# Side-chain replacements in a minibinder for a hemerythrin-like protein

The target is a hemerythrin-like domain-containing protein from Hahella.

Target sequence: MHPLLEELLNYHRQASAVIKEISKLNQELTQTDASDIRDLLINSLEELKSEEERNHHFNEELVREALMSTEAPIHRSVEQIAKDHAAFGRIMSSLQSQCQDDSCTDEELSSMITDYIDKYFDHLEAEETIFFPMAEKWLDEDLWANVQEKWR

Starting binder: GLASLIQDALDEAQSVIPDSPAKRALIAFLKALRAASGSSYDEVLARIRDMQKKLAAMLEAAKDKPGDEADNVLLARGVLQTLKMAVGDEKRSN

Computed backbone of the complex, before any changes:
Amino acid sequence: MHPLLEELLNYHRQASAVIKEISKLNQELTQTDASDIRDLLINSLEELKSEEERNHHFNEELVREALMSTEAPIHRSVEQIAKDHAAFGRIMSSLQSQCQDDSCTDEELSSMITDYIDKYFDHLEAEETIFFPMAEKWLDEDLWANVQEKWR
Amino acid sequence: GLASLIQDALDEAQSVIPDSPAKRALIAFLKALRAASGSSYDEVLARIRDMQKKLAAMLEAAKDKPGDEADNVLLARGVLQTLKMAVGDEKRSN
Repeated sequence: MHPLLEELLNYHRQASAVIKEISKLNQELTQTDASDIRDLLINSLEELKSEEERNHHFNEELVREALMSTEAPIHRSVEQIAKDHAAFGRIMSSLQSQCQDDSCTDEELSSMITDYIDKYFDHLEAEETIFFPMAEKWLDEDLWANVQEKWR
Repeated sequence: GLASLIQDALDEAQSVIPDSPAKRALIAFLKALRAASGSSYDEVLARIRDMQKKLAAMLEAAKDKPGDEADNVLLARGVLQTLKMAVGDEKRSN
């Protein structure tokens, strides 16, 4: 596997661990004594708002743009990956706001967090099973060199 | 809805994937999925995950073979992944 794709995968393992922690907290959110759970959720969500997360998505977009310049035949799933990157910023801002909003019920918040987790894992799955293998096959050395030059 | 998303996946599979065992397996799956018109989003997603496992096994079996079979399996996986993401997004919008 190309070293830059290995870096993307390494971040996915880190992000997956944070998402799994959020999932465990989310299962506790609708329990009787859930007052501290919202604070823990805010902290865990903040880990996914990091400069590291932004750089990760920026780097994936470099690879996606390079892939789109090839004759690779799967553009619809690759286009959805880009739409996901734009959507996650908006979803994260909404989740953090709702965690602090007393008028948002724990069940409503739990449903929103479940939806975010599901979308995030679908996104990682598409990248790891489709996008990264397509990039490995279709990007040549010149395209990888161009991606490397802009890598954050 | 679900019916239009499944039909879009069928159209894409027919136009994008070269004739192959992977294409035939995916098209048969999508036709069966379309025919199960009363399914919930979760039931459709569960069936998609089962088909993802089948295509993953086909990819593993094809990875060391000469020719285009592994490439055709990857294309089939891409069509199915697009459908899964679209179904997931529609479920979350409802």

All structures and outcomes here are computed predictions, plausible but untested by experiment.

## Helices 1 and 4 of the binder

The starting binder is the first baseline. Its Glu12, Asp89 and Arg92 form salt bridges with target Arg76, Lys119 and Asp122, respectively. Would the E12L/D89S/R92N mutant lose grip?

Result: Yes, its predicted grip loosens greatly. The binder shifts, Leu12 settles against target Ile74, and all three bridges disappear, which probably explains the loss.

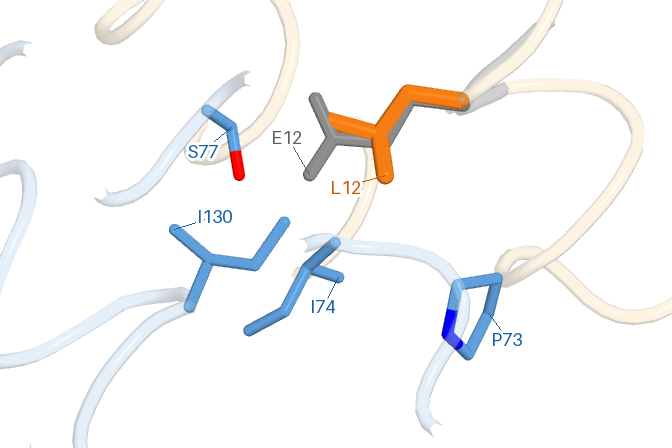
E12L near target Pro73, Ile74 and Ile130, with the old binder laid onto the new pose (old side chain gray, new orange, target residues blue). In every panel, a dashed line is a polar contact in that particular model; the description keeps to bonds found in a majority of the models.

Binder Glu12 pairs with target Arg76, Gly78 grazes target Ser77 and Ile130, and Lys84 bridges target Asp122 and Glu125. Does E12G/G78V/K84M make a weaker binder?

Result: Yes, a far weaker one in the model. Val78 reaches target Ile130 and Met134, but Gly12 has no lasting contact and Met84 merely rests on target Asp122. The added packing apparently cannot make up for the missing charge pairs.

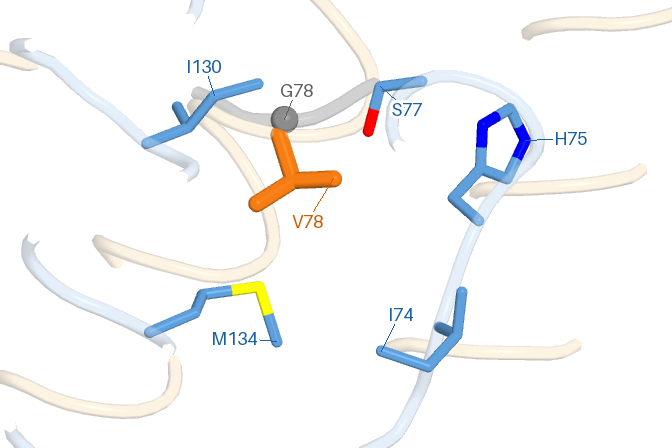
G78V among target His75, Ser77, Ile130 and Met134.

Binder Asp8 brushes target Arg76, Leu74 covers target Ile130, Pro133 and Met134, and Thr82 hydrogen-bonds to the backbone of target Ser77. Is D8K/L74F/T82V bad news for binding?

Result: Neither good nor bad, by prediction, so the baseline stays. Phe74 covers the same patch, Val82 lies against target Arg76 and Ser77, and Lys8 brings a like charge near that arginine. The nonpolar patch seems to accept an aromatic ring.

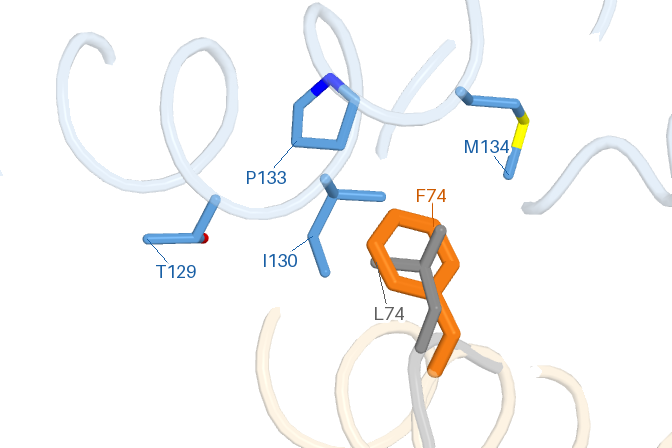
L74F beside target Ile130, Pro133 and Met134.

Binder Gln14, Gly88 and Asn94 have no consistent contact with the target. Would the Q14E/G88S/N94Q mutant lose grip?

Result: No, its predicted grip tightens, and it becomes the baseline. Of the new residues only Ser88 reaches the target, skimming Asp122. Elsewhere, binder Asp71 gains contacts with target Pro73 and Trp138, while binder Thr82 and Met85 lose some of theirs. The replacements' own contacts do not explain the gain.

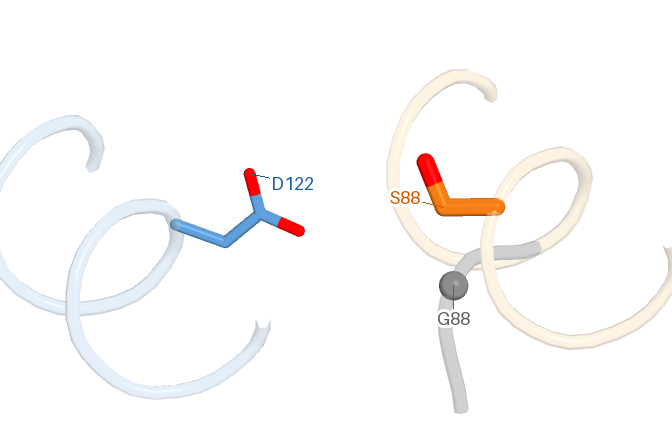
G88S beside target Asp122.

## Along helix 4

Binder Leu59 and Asp68 lightly touch target Pro133 and Lys137, respectively. Binder Gln81 hydrogen-bonds to target Glu125 and the Asp122 backbone. Does L59R/D68T/Q81L weaken binding?

Result: Yes, computed binding is much weaker. Arg59 and Thr68 find no steady partner, and Leu81 sits against target Glu125 and Ala126 without hydrogen bonds. Losing the glutamine amide is a plausible cause.

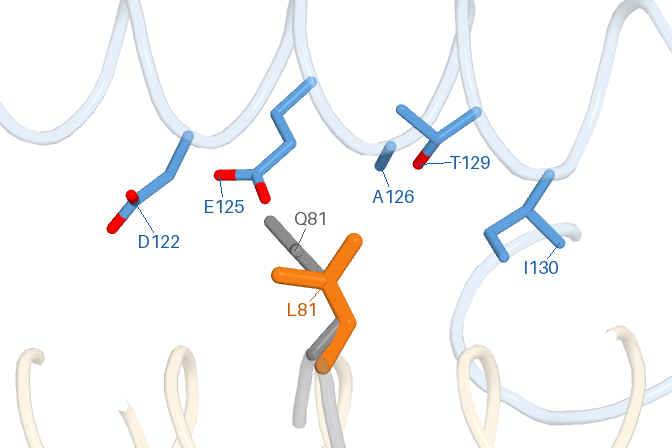
Q81L near target Asp122, Glu125 and Ala126.

Binder Gln52 hydrogen-bonds to target Glu125, Leu75 rests on target Pro73 and His75, and Asp89 now only grazes target Lys119. Is Q52E/L75P/D89S bad news?

Result: Yes, very bad news for predicted binding, and the model cannot place the binder reliably. Proline may disrupt helix 4, and Glu52 could repel target Glu125.

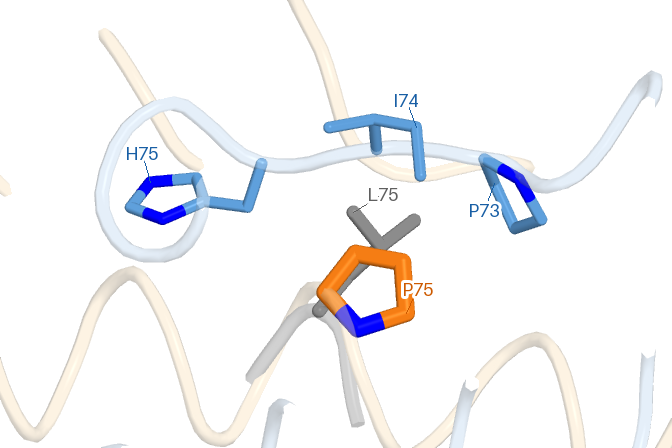
L75P with target Pro73, Ile74 and His75.

Binder Leu74 contacts target Pro133 and Met134, Leu75 contacts target Pro73 and His75, and Arg92 now pairs with target Asp118. Would L74E/L75K/R92A loosen the binder's hold?

Result: Yes, the modelled hold loosens sharply, leaving no dependable pose. Charged side chains are costly to bury and probably suit these leucine sites poorly, while alanine cannot form a salt bridge.

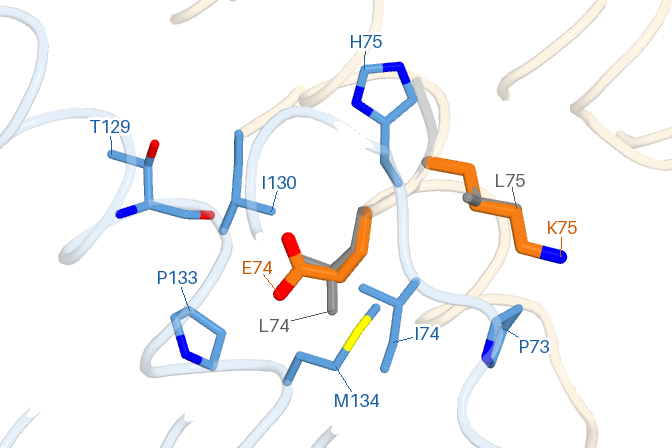
L74E/L75K laid onto the earlier design's pose, near target Pro73, His75, Pro133 and Met134.

## Around target His75 and Arg76

Binder Glu12 hydrogen-bonds to target His75 and pairs with target Arg76. Binder Arg49 bridges to target Glu125, and the Gly67 backbone bonds to target Lys137. Is the E12D/R49L/G67D mutant a weaker binder?

Result: Not weaker, just about equivalent in the prediction, and the baseline is kept. Leu49 loses its contact and Asp67 only brushes target Lys137, but Asp12 preserves both polar interactions. A shorter acid seems sufficient there.

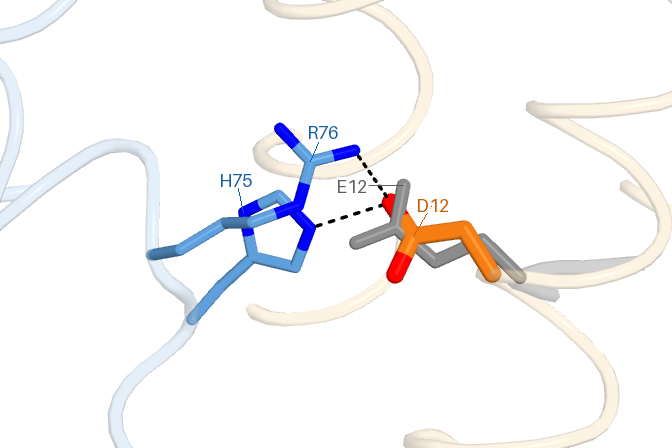
E12D beside target His75 and Arg76.

Binder Glu12 and Arg92 pair with target Arg76 and Asp118, while Asp68 skims target Lys137. Does E12L/D68E/R92M spell bad news?

Result: Yes, expected binding falls steeply. The binder adopts a different pose, with Leu12 on target Ile74 and Ile130, and neither Glu68 nor Met92 engaged. The lost salt bridges may have set its orientation.

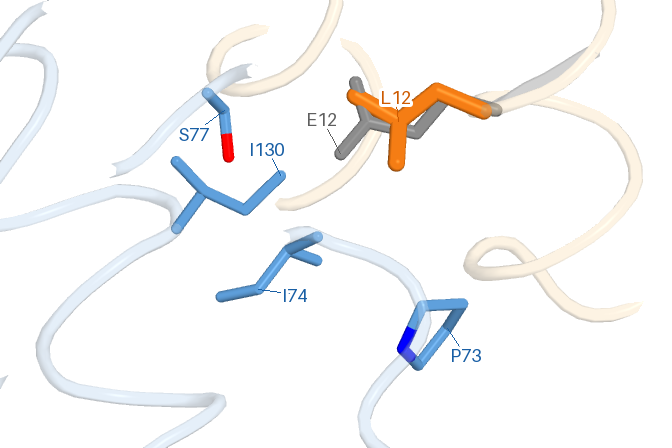
E12L near target Ile74 and Ile130, with the old binder laid onto the new pose.

Binder Glu12 engages target His75 and Arg76, Thr82 lightly touches that same stretch, and Ser88 grazes target Asp122. Would the E12Q/T82Q/S88K mutant lose grip?

Result: Yes, its predicted grip loosens. Gln12 and Gln82 both contact target His75, but the bridge to target Arg76 is gone. Lys88 pairs with target Asp122 as binder Lys84 lets go of it, so the new bridge may be only an exchange.

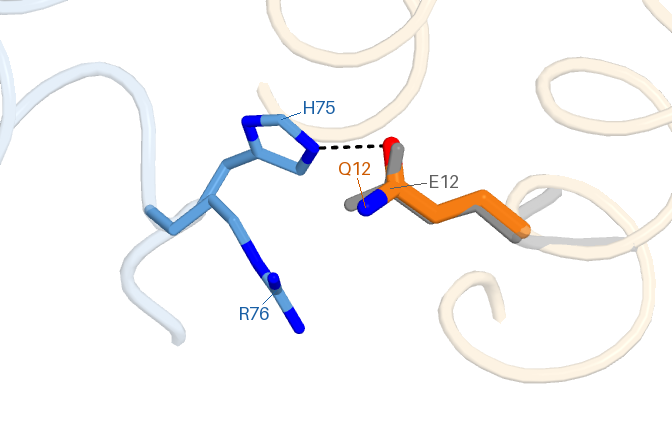
E12Q beside target His75 and Arg76.

## The middle of helix 4

Binder Leu59 brushes target Pro133, Leu75 lies on target Pro73 and His75, and Arg77 hydrogen-bonds to the backbone of target Thr129. Does L59F/L75Q/R77Y make a weaker binder?

Result: Yes, much weaker, the model predicts. Phe59 meets target Pro133, and Tyr77 lies across target Ala126, Thr129 and Ile130 without the backbone bond. Gln75 scarcely reaches its partners. These losses probably outweigh the aromatic packing.

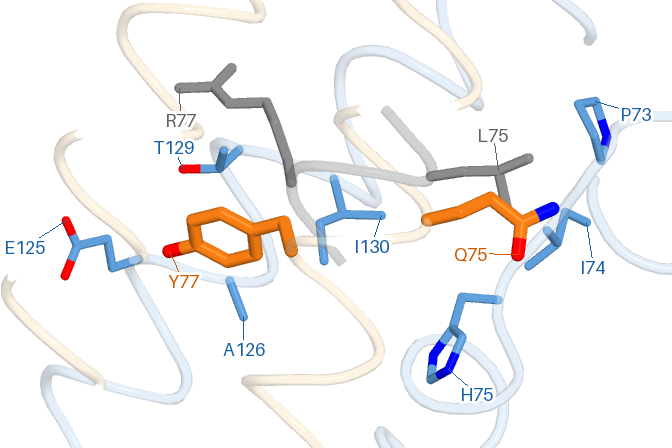
R77Y/L75Q near target Pro73, His75, Thr129 and Ile130.

Binder Gly78 skims target His75, Ser77 and Ile130, Gln81 bonds to target Asp122 and Glu125, and Met85 leans on target Asp122. Is G78F/Q81Y/M85R bad news?

Result: Yes, very bad for computed binding. Phe78 contacts target Ile74, Val78 and Phe131, among others, while Tyr81 and Arg85 both engage target Asp84. However, the binder shifts, and its Glu12 and Gln52 lose their hydrogen bonds. The rings may wedge it out of position.

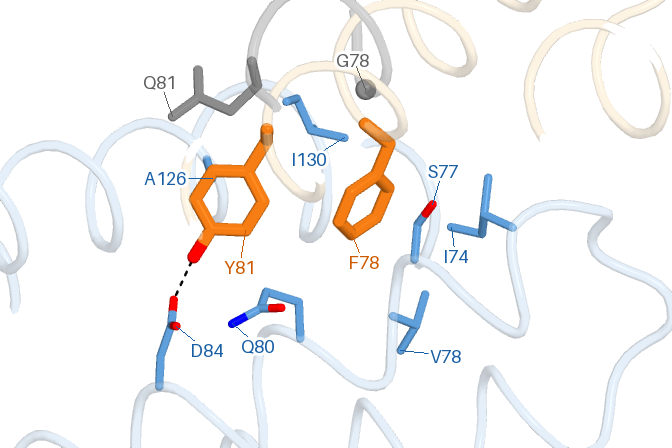
Q81Y/G78F among target Ile74, Val78, Gln80, Asp84 and Ile130.

## The flanks of the interface

Binder Glu12 holds target His75 and Arg76, Leu59 grazes target Pro133, and Met85 rests on target Asp122. Would the E12I/L59F/M85S mutant lose grip?

Result: Yes, its modelled grip slackens greatly. Phe59 lies against target Pro133, but Ile12 has no stable partner and Ser85 hardly reaches target Asp122. Removing the acid at binder position 12 is again a likely contributor.

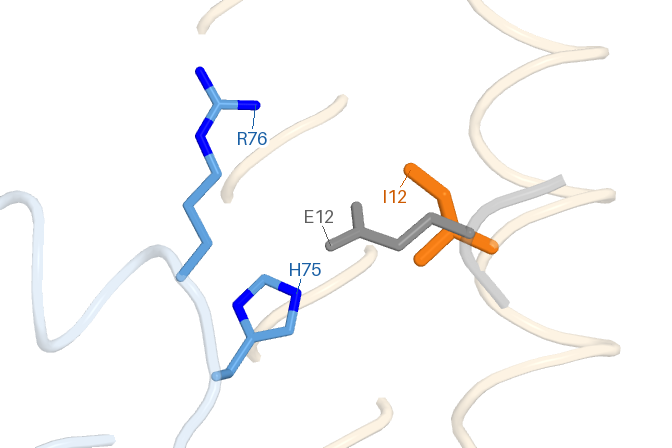
E12I with target His75 and Arg76.

Binder Leu74 and Leu75 cover the patches at target Pro133 and Pro73, and Arg92 contacts target Asp115 and Asp118. Does L74P/L75A/R92H weaken binding?

Result: Yes, predicted binding is far weaker, and no trustworthy pose emerges. Proline may distort the helix, alanine offers little nonpolar surface, and histidine lacks arginine's reach and dependable charge.

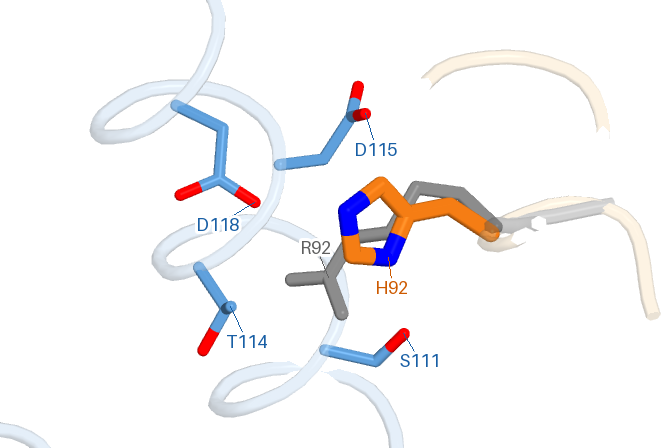
R92H laid onto the earlier design's pose, near target Asp115 and Asp118.

## Helix 4 from its middle to its C-terminal end

Binder Gly78 and Val79 both brush target His75, and Ser88 skims target Asp122. Is G78M/V79L/S88A bad news?

Result: Yes, expected binding suffers badly. Met78 presses on target His75, Ile130 and Met134, Leu79 also meets that histidine, and Ala88 changes little. Binder Gln52 and Asp71 lose hydrogen bonds, suggesting that central bulk disturbs the fit elsewhere.

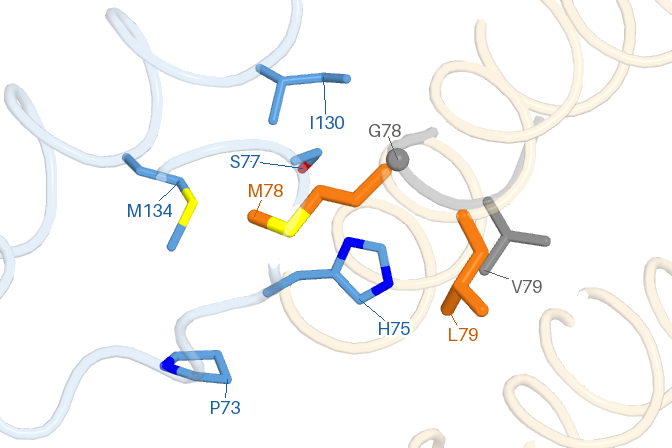
G78M/V79L near target His75, Ile130 and Met134.

Binder Leu59 and Asp89 lightly touch target Pro133 and Lys119, respectively, and Met85 lies on target Asp122. Would the L59Y/M85R/D89E mutant lose grip?

Result: No, its predicted grip tightens, making it the new baseline. Tyr59 rests on target Pro133, Arg85 keeps the old contact and adds a salt bridge to target Asp84, and Glu89 remains marginal. The additions may help because the existing interface survives, which it did not when M85R accompanied G78F/Q81Y.

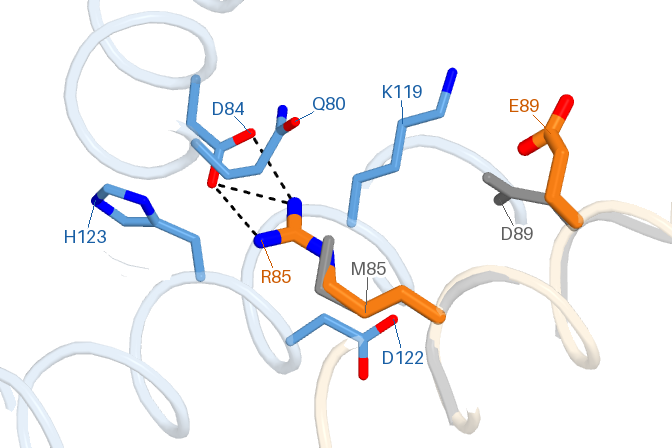
M85R/D89E near target Asp84, Lys119 and Asp122.

Binder Glu12 pairs with target Arg76, Arg85 with target Asp84, and Arg92 with target Asp115 and Asp118. Is the E12M/R85N/R92S mutant a weaker binder?

Result: Yes, far weaker by prediction. The pose moves, with Met12 on target Ile74, Asn85 on target Gln80 and Asp122, and Ser92 disengaged. Neutralizing these charges probably removes the binder's anchors.

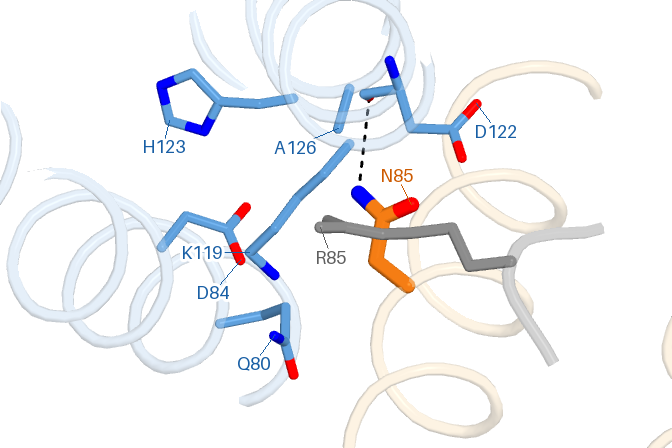
R85N near target Gln80, Asp84 and Asp122.

Binder Arg77 bonds to the backbone of target Thr129, while Arg85 and Arg92 pair with target aspartates. Is R77Y/R85H/R92Y bad news?

Result: Yes, modelled binding drops a long way. Tyr77 contacts target Thr129 and Ile130, His85 bonds to target Gln80, and Tyr92 rests on target Asp115. The rings seem poor substitutes for arginines facing a largely acidic surface.

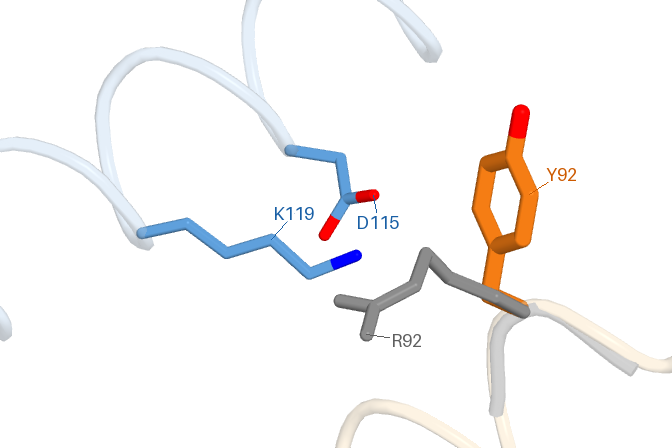
R92Y near target Asp115 and Lys119, with the old binder laid onto the new pose.

## The whole interface

The best design combines Q14E/G88S/N94Q with L59Y/M85R/D89E. Its interface is modelled with confidence, and it is predicted to bind far better than the starting binder.

Final sequence: GLASLIQDALDEAESVIPDSPAKRALIAFLKALRAASGSSYDEVLARIRDMQKKLAAMYEAAKDKPGDEADNVLLARGVLQTLKRAVSEEKRSQ

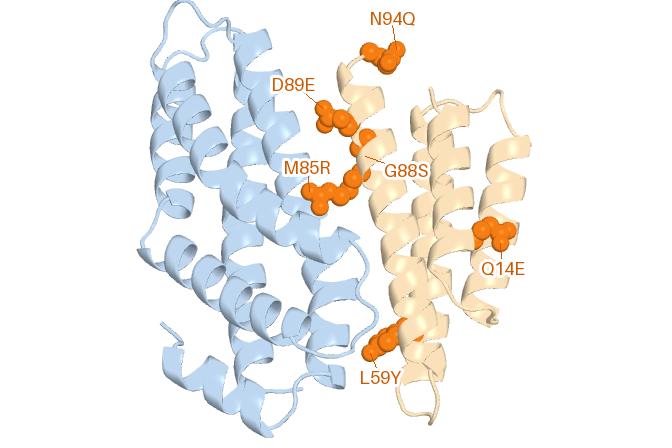
The final complex, with the target pale blue, the binder pale orange and side chains that differ from the start as orange spheres.

Every mutant carries several replacements, so the preferences of single positions are inferred. The predictions favor complementary charges: an acid at binder position 12 for target His75 and Arg76, and binder Lys84, Arg85 and Arg92 for the target's acidic surface of Asp84, Asp115, Asp118, Asp122 and Glu125.

They also favor nonpolar packing, with leucine or phenylalanine at binder position 74 against target Pro133 and Met134, and Leu75 against target Pro73 and His75. Binder Tyr59 may add to this. The best design keeps hydrogen bonds from binder Gln52 and Gln81 to target Glu125 and from Arg77 to the target Thr129 backbone, while binder Asp71 engages target Lys137 and Trp138.

The predictions disfavor neutral residues at binder positions 12 and 92, proline or polar residues at 74 and 75, tyrosine at 77, leucine or tyrosine at 81, and added bulk in place of Gly78. New contacts appear to pay off when they leave the main polar interactions intact.